Editing a minibinder against a MerR family regulator

A lone phenylalanine sits among the methionines, isoleucines and leucines along a helical stretch of our target, a MerR family transcriptional regulator from Priestia megaterium. That greasy strip is one part of the binding site. The other is a polar patch rich in serine, threonine and lysine.

The target sequence: MSEVKLGQEPAYWTGEVAKKLEISDSTLRKWCIQLEASGYKFIKGENDSRAFTDHDLKALQLFKQLVKVQRKTKETACLEVVERYSIRTGAPPMQPAQMAVQAHEFKDKIDDMAQSLEEIKKQLNEQMEFNKKL

The starting design, a 77-residue minibinder: SRRKQRRLMRKFINVYLDYVEKQYGDDDDEELIKAFRKALKKDDYKKLIKVADEIEKVMKVDLSEIKEVAELLLRQQ

Predicted starting complex, target first:
Amino acid sequence: MSEVKLGQEPAYWTGEVAKKLEISDSTLRKWCIQLEASGYKFIKGENDSRAFTDHDLKALQLFKQLVKVQRKTKETACLEVVERYSIRTGAPPMQPAQMAVQAHEFKDKIDDMAQSLEEIKKQLNEQMEFNKKL
Amino acid sequence: SRRKQRRLMRKFINVYLDYVEKQYGDDDDEELIKAFRKALKKDDYKKLIKVADEIEKVMKVDLSEIKEVAELLLRQQ
């Protein structure tokens, strides 16, 4: 494995980072995309490949702990990582995270549908109670 | 109507699973998620519940609402 210099910092490529985190390359790429959607910035090299710094590795280690050990949603984990680490990467001013907005909208939709389903549950239960009285 | 109830229940299962996959899924879960979607497409709710039980064990998520709705769909058959 070779180390790539980015200015004055050592840097790593996706394969090295995935090995250090004990996850697949595919999983790491998905995590990076989710973090970017939440406002985290990775350094991009030629061919749009990500170059990871030690700062990025610590951010990804936190993300792994939040989702795998503490079992937080990826939405919550992304917000926490961005809050702790994105200032050092030159992140833009605070804006609502696009992934967090999308996940919240899906959860609200689920909750609305669950309320409608309560009527169906009541109707089916009443049918079962009526059939018992025969 | 019964068709509208069925459509709502199936949509709920789809939307809920999409949320679970997005929030908790990784590469290790892809085959289980595929099996779940296949069972839903075929209206095989006994298998859907069995696969949901496996998803709960592997992904350590709570699919109680999905399983409850799947049981309602099974009773309508």
């Amino acid at each position: 494995m070779s180390e790539v210099k980015l200015g004055q910092e050592p840097a790593y490529w996706t394969g090295e980072v995935a090995k250090k985190l004990e996850i697949s390359d595919s999983t790491l790429r998905k995590w990076c995309i989710q973090l970017e959607a939440s406002g985290y910035k990775f350094i991009k090299g030629e061919n749009d490949s990500r170059a990871f710094t030690d700062h990025d590795l610590k951010a990804l280690q936190l993300f792994k702990q939040l989702v795998k050990v503490q079992r937080k949603t990826k939405e919550t984990a992304c917000l926490e990582v961005v809050e702790r680490y994105s200032i050092r990467t030159g992140a833009p001013p605070m804006q609502p995270a696009q992934m967090a907005v999308q996940a919240h909208e899906f959860k609200d939709k689920i909750d609305d549908m669950a309320q409608s389903l309560e009527e169906i549950k009541k109707q089916l239960n009443e049918q079962m109670e009526f059939n018992k009285k025969l | 109507s019964r068709r509208k109830q069925r459509r709502l229940m199936r949509k709920f299962i789809n939307v809920y699973l999409d949320y679970v996959e997005k929030q908790y899924g990784d590469d290790d879960d892809e085959e289980l998620i595929k099996a779940f979607r296949k069972a839903l497409k075929k209206d095989d709710y006994k298998k859907l519940i069995k696969v949901a039980d496996e998803i709960e064990k592997v992904m350590k998520v709570d699919l109680s609402e999905i399983k409850e709705v799947a049981e309602l769909l099974l009773r309508q058959q």

All structures and binding effects here are computed predictions, not laboratory measurements.

At the start, the binder's helix 1 lies along the strip from target F106 to Q123, and helix 4 sits beside target K121 and L124. The end of helix 1, the following loop and the start of helix 2 meet the polar patch. Each step edits the running best, and its edits carry forward only if the prediction improves.

Q: Would L72F hurt how this binder sticks to the target?

A: No, the prediction shows no real effect. On helix 4, binder L72 rests against target K121 and L124. The larger phenylalanine keeps both and also reaches target N125, but the extra reach brings no clear gain. The starting design remains the running best.

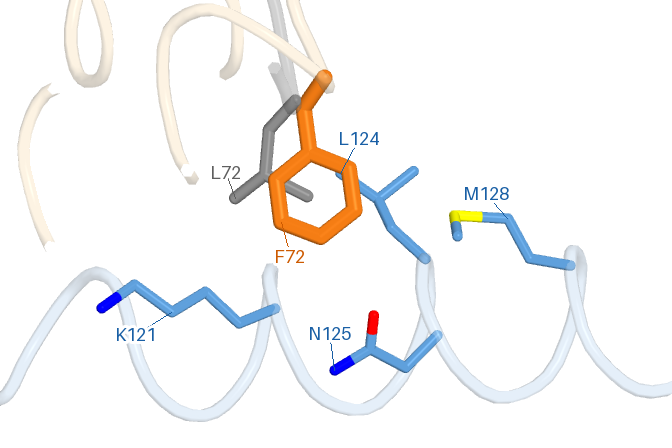
L72F beside target K121, L124, N125 and M128, with the old side chain gray, the new one orange and target residues blue. Only one of the repeated predictions is pictured each time, with dashes for its possible hydrogen bonds; only those that persist from model to model count as bonds in the text.

Q: Give me a call on D28E: keep, cut, or indifferent?

A: Indifferent; predicted binding is flat. Binder D28, on helix 2, has no steady partner, while the longer glutamate hydrogen bonds to target T27. Nearby, a salt bridge forms between binder D26 and target K74, and one between binder E30 and target K30 disappears. Gains and losses may cancel, and the edit is set aside.

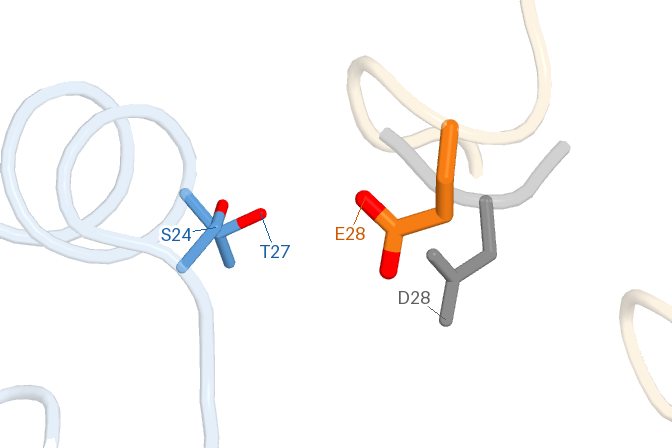
D28E with target S24 and T27.

Q: After K22L, how well does this binder bind?

A: Better than before, by prediction. Binder K22, near the end of helix 1, only grazes target Q34 and K74. Leucine settles against target M99, Q102, A103 and F106, a largely nonpolar surface that probably suits it better than a charged lysine. Its neighbors gain too: binder D18 meets target F106, binder Y19 meets target A103, and binder Q23 adds a hydrogen bond to target E75. The K22L design becomes the running best.

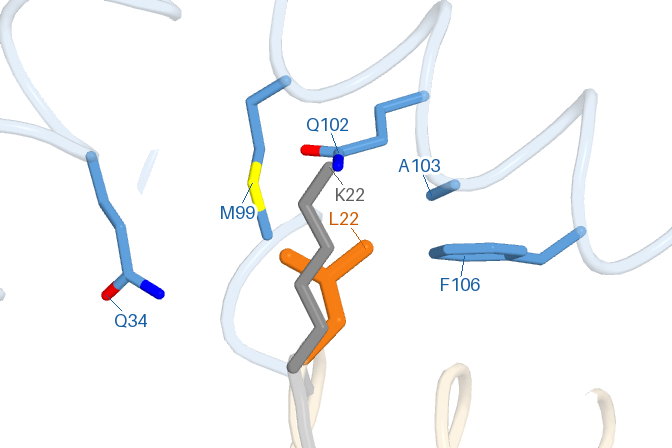
K22L among target Q34, M99, Q102, A103 and F106.

Q: Might you tell me whether K11E, Y19N and L22I together make this a weaker binder?

A: Yes, it is predicted to be far weaker. In the running best, binder K11 lies against target M113, while binder Y19 and L22 share target A103 and F106. The variant cannot be placed reliably on the target, so there are no new contacts to read. Losing the tyrosine ring is a plausible cause, but this step cannot separate the edits.

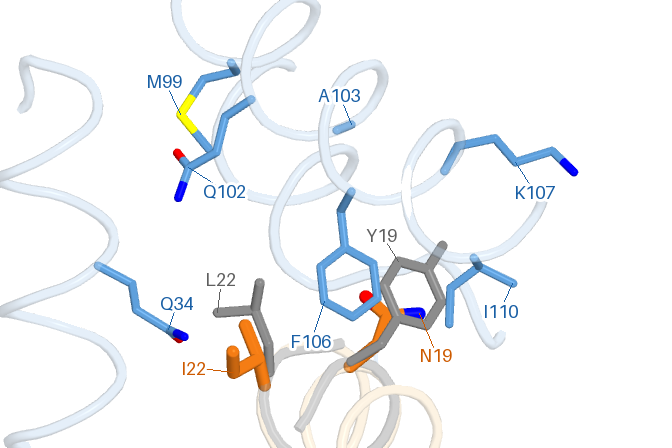
L22I and Y19N near target M99, A103, F106 and I110.

Q: What's the binding outcome of D26A?

A: A large predicted reduction. Binder D26 sits in the loop after helix 1 and forms a salt bridge with target K68. Alanine removes the charge, and the binder no longer has a well-defined position on the target. The acid probably helps anchor the loop in this lysine-rich patch.

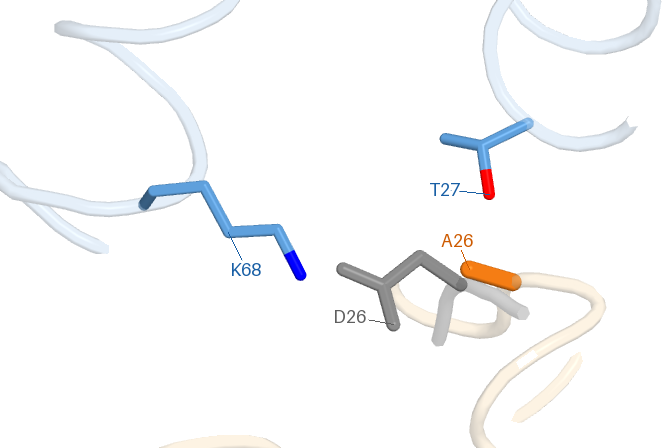
D26A with target T27 and K68.

Q: Are L8Y, F12W and V15I tolerated together without loss of affinity?

A: Yes, with predicted affinity about unchanged. All three enlarge side chains on helix 1. Binder Y8 keeps the leucine's partners, adds target I120 and hydrogen bonds to the backbone of target M113. Binder W12 holds target M113 and L117 but gives up I110 and A114, and binder I15 trades target M113 for K109. The strip seems to accept this extra bulk without rewarding it, so the edits are not kept.

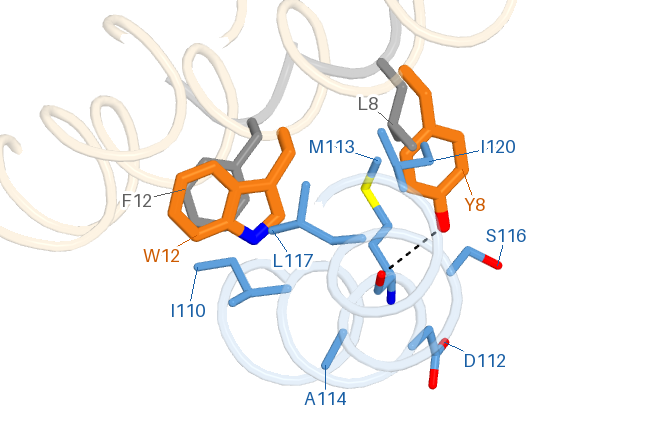
L8Y and F12W along target I110, M113, A114, S116, L117 and I120.

Q: Would Y19Q hurt how this binder sticks to the target?

A: Yes, it's predicted to hurt a great deal. Binder Y19 spans target A103, F106 and I110, whereas glutamine touches only F106. Binder Y16 also loses its hold on target I110. A broad aromatic ring likely covers this nonpolar surface in a way that a slim, polar amide cannot.

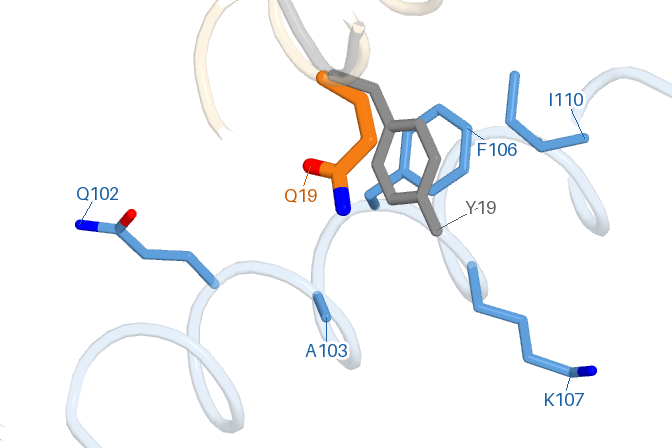
Y19Q facing target A103, F106, K107 and I110.

Q: Give me a call on F12Y, Y19H and D27F together: keep, cut, or indifferent?

A: Cut; modelled binding worsens sharply. Binder F12 lies against target I110, M113, A114 and L117, and tyrosine retains only L117. Binder H19 merely brushes target I110. On helix 2, phenylalanine gives up binder D27's hydrogen bonds to target S24, S26 and T27 and its salt bridge to K30, with little in return. Contacts thin out at every edited position, so no single edit takes the blame.

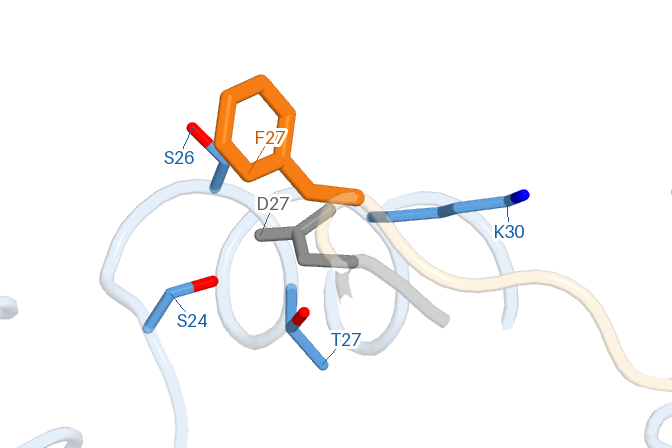
D27F beside target S24, S26, T27 and K30.

Q: After K11M, how well does this binder bind?

A: Less well than before, according to the prediction. Lysine and methionine both lean on target M113, and binder V15 even gains target F106. The contacts don't explain the drop, and binder K11 stays.

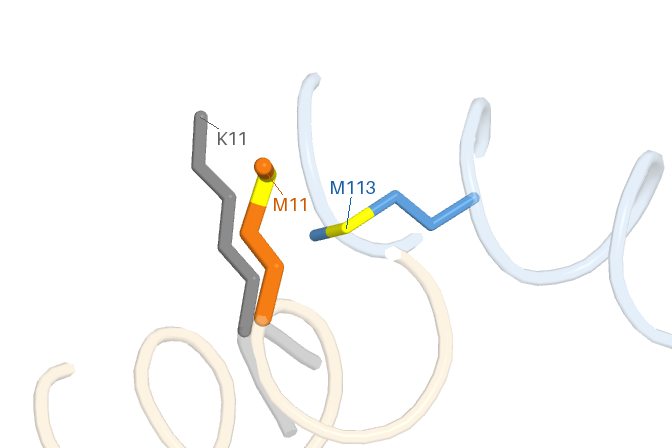
K11M next to target M113.

Q: I was wondering, does R75V make this a weaker binder?

A: Not weaker, just equivalent in the prediction. Binder R75, on helix 4, skims target M128, and valine makes firmer nonpolar contact with it. This spot lies at the edge of the site, which may be why it counts for little. The running best is unchanged.

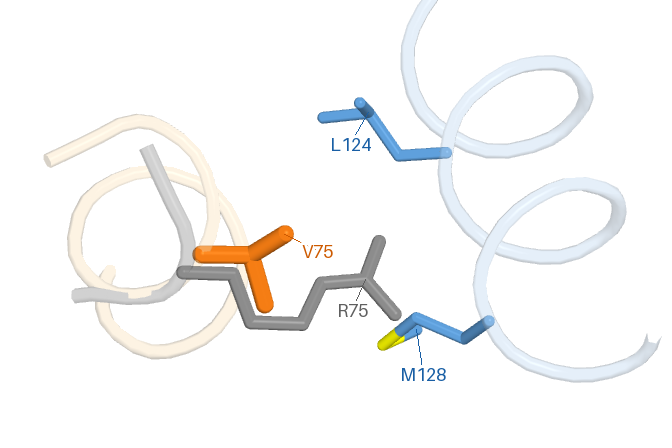
R75V with target L124 and M128.

Q: What's the binding outcome of L8V?

A: No meaningful shift is predicted. Binder L8 touches target M113, S116 and L117, and the shorter valine touches I120 instead. Other contacts rearrange: binder F12 loses target I110 and A114, while binder V15 gains target F106 and binder V69 gains target L117. The packing seems able to compensate, and the running best keeps L8.

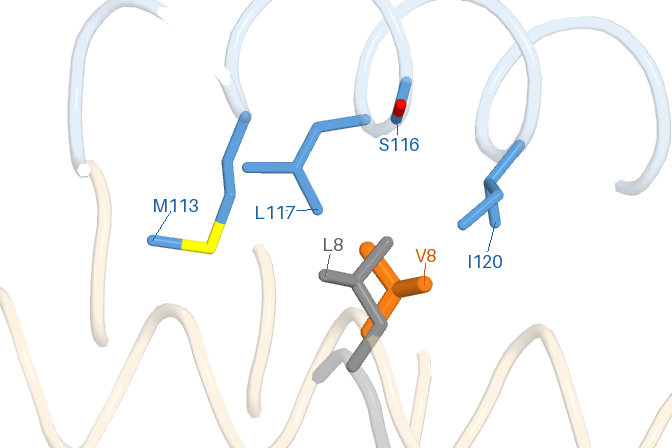
L8V near target M113, S116, L117 and I120.

Q: Are V15L, D26E and R75Q tolerated together without loss of affinity?

A: No, predicted affinity falls. Binder L15 keeps target I110 and exchanges M113 for F106 and K109. Binder E26 still touches target K68, but makes its salt bridge with K74 and hydrogen bonds to W31. Binder Q75 has no lasting contact. The shifted packing or the rerouted salt bridge could be responsible, but neither is tested alone.

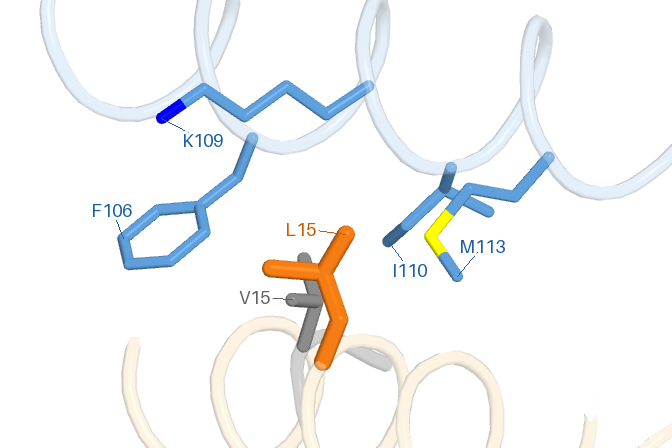
V15L among target F106, K109, I110 and M113.

Q: Would Y16V hurt how this binder sticks to the target?

A: Yes, it's predicted to hurt. Both tyrosine and valine touch target I110, but with valine, binder F12 loses target I110 and binder M9 loses target L117. The tyrosine may help hold helix 1 in position, or the beta-branched valine may suit the helix less well.

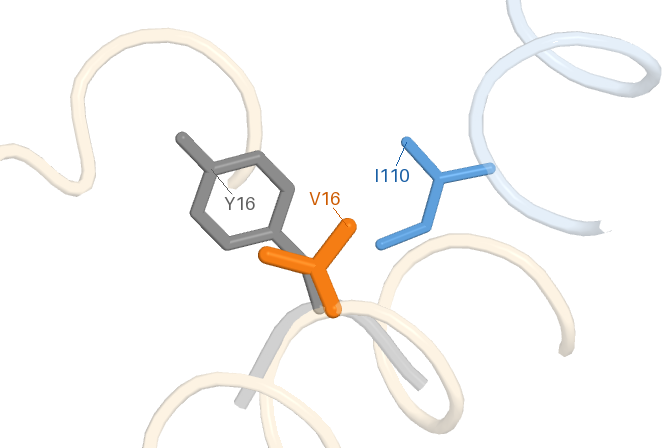
Y16V beside target I110.

Q: Give me a call on G25D: keep, cut, or indifferent?

A: Cut; binding is expected to be much worse. Binder G25, in the loop, hydrogen bonds to target K74 through its backbone. With aspartate, no dependable bound arrangement emerges, despite the lysines nearby. Glycine fits tight spaces and allows backbone angles that other residues resist, and this turn probably needs one of those properties.

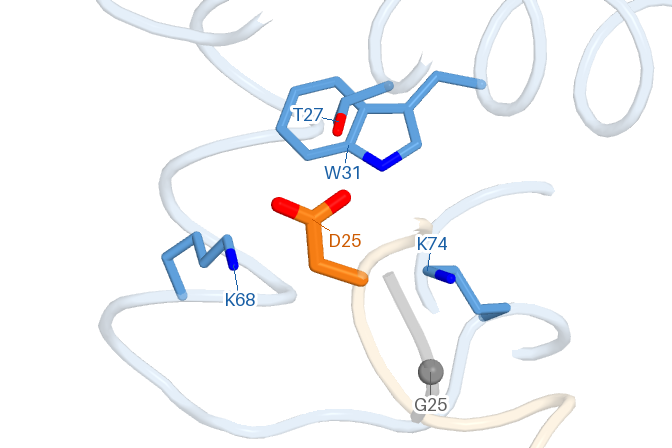
G25D, overlaid on the earlier design's pose, with target T27, W31, K68 and K74.

Q: After D18Q, how well does this binder bind?

A: About as well as before, by prediction. At this helix 1 position, aspartate and glutamine both rest on target F106. The negative charge appears to matter little here, and the edit is not carried forward.

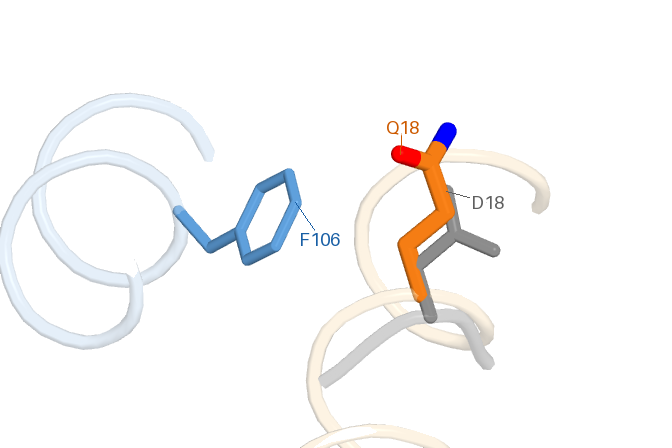
D18Q next to target F106.

Q: Could you tell me whether M9F makes this a weaker binder?

A: Yes, a far weaker one in the prediction. Both side chains touch target L117, but with phenylalanine, neighboring binder L8 leaves target M113, S116 and L117 for I120. Binder E65 gains a salt bridge to target K121 while approaching the like-charged target E118. The rigid ring may disturb how the helices sit. Still, L8V loses the same contacts at position 8 with no predicted penalty, so the contacts explain this only partly.

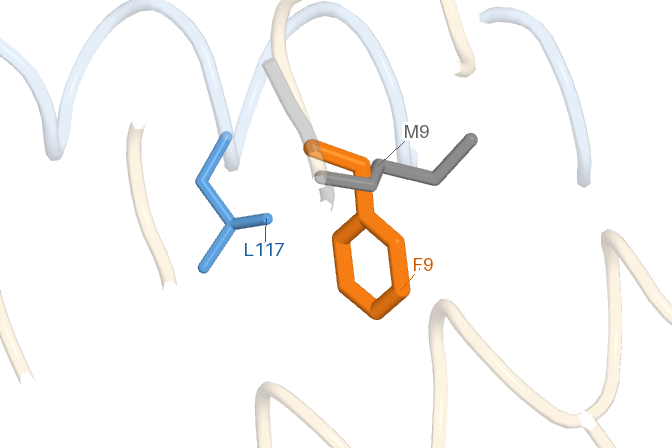
M9F with target L117.

Q: What's the binding outcome of L22V?

A: A predicted reduction. Binder L22 reaches target M99, Q102, A103 and F106, and valine reaches only F106. Binder Y19 loses target A103, and binder Q23 loses the hydrogen bond to target E75 that arrived with K22L. Being nonpolar is apparently not enough here, and leucine's length seems to matter too.

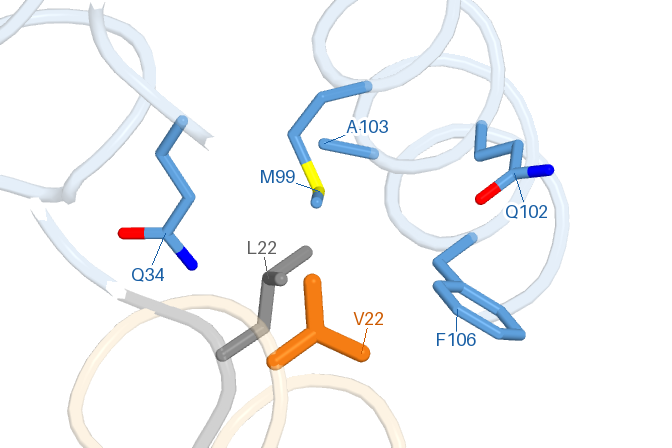
L22V among target Q34, M99, Q102, A103 and F106.

Q: Are D27S, D28E and L72F tolerated together without loss of affinity?

A: Yes, and predicted affinity even improves greatly, making this the running best. Binder D27 hydrogen bonds to target S24, S26 and T27 and pairs with K30. The smaller serine sits against target S26 and bonds to its backbone, while binder E28 takes over hydrogen bonding to target S24 and T27. Target K30 loses its salt bridges to binder D27 and E30 but gains a hydrogen bond to the backbone of binder G25. On helix 4, where binder L72 touches only target K121 in the K22L design, F72 adds L124 and N125.

D28E and L72F are each neutral on the starting design, and D27S is never tried alone, so the credit belongs to the combination. One possibility is that serine makes room for the glutamate and lets the loop settle closer.

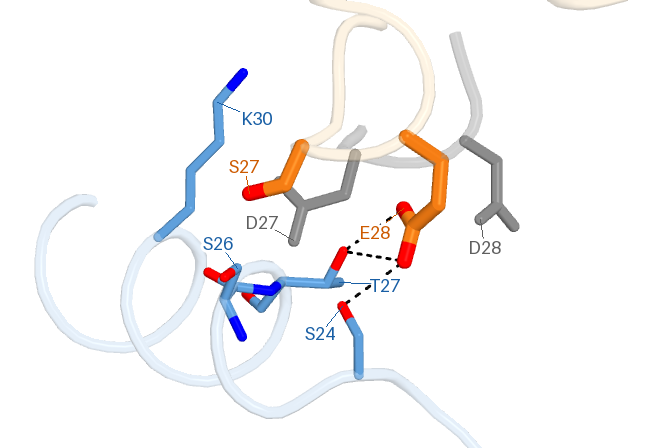
D27S and D28E beside target S24, S26, T27 and K30.

The best design overall carries K22L, D27S, D28E and L72F. It has a confidently modelled interface and is predicted to bind far better than the start.

Its sequence: SRRKQRRLMRKFINVYLDYVELQYGDSEDEELIKAFRKALKKDDYKKLIKVADEIEKVMKVDLSEIKEVAEFLLRQQ

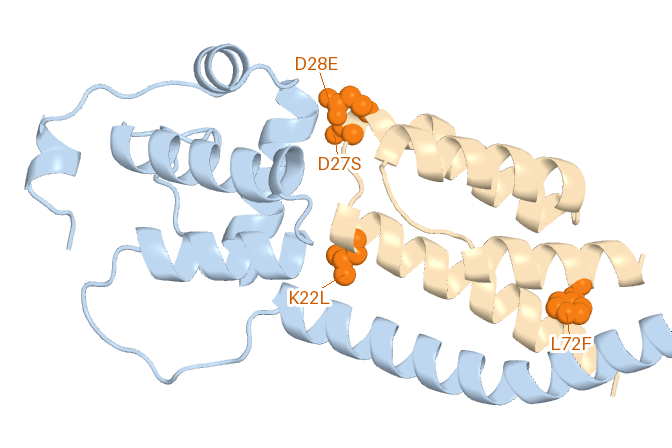
The whole final complex, with the target pale blue, the binder pale orange and the side chains that differ from the start as orange spheres.

So what does this target want from a binder? Along the greasy strip, the predictions favor a nonpolar face on helix 1: leucine at binder position 22 to reach target M99 through F106, tyrosine at 19 over target F106 and I110, and F12 and V15 continuing the packing toward target L117. They also prefer binder M9, K11 and Y16 to the replacements tried, for less clear reasons. Binder positions 8, 18 and 75 look more forgiving.

At the polar patch, the predictions favor glycine at binder position 25 and aspartate at 26, next to target K68 and K74. They favor small, polar S27 and longer, acidic E28 as a set with F72, which lies over target K121, L124 and N125.

The edits to avoid, by these predictions, are those that replace binder Y19 with a smaller polar residue, shorten L22 or Y16 to valine, put phenylalanine at position 9, crowd G25 with a side chain or strip the charge from D26. An added contact alone often leaves predicted binding where it is.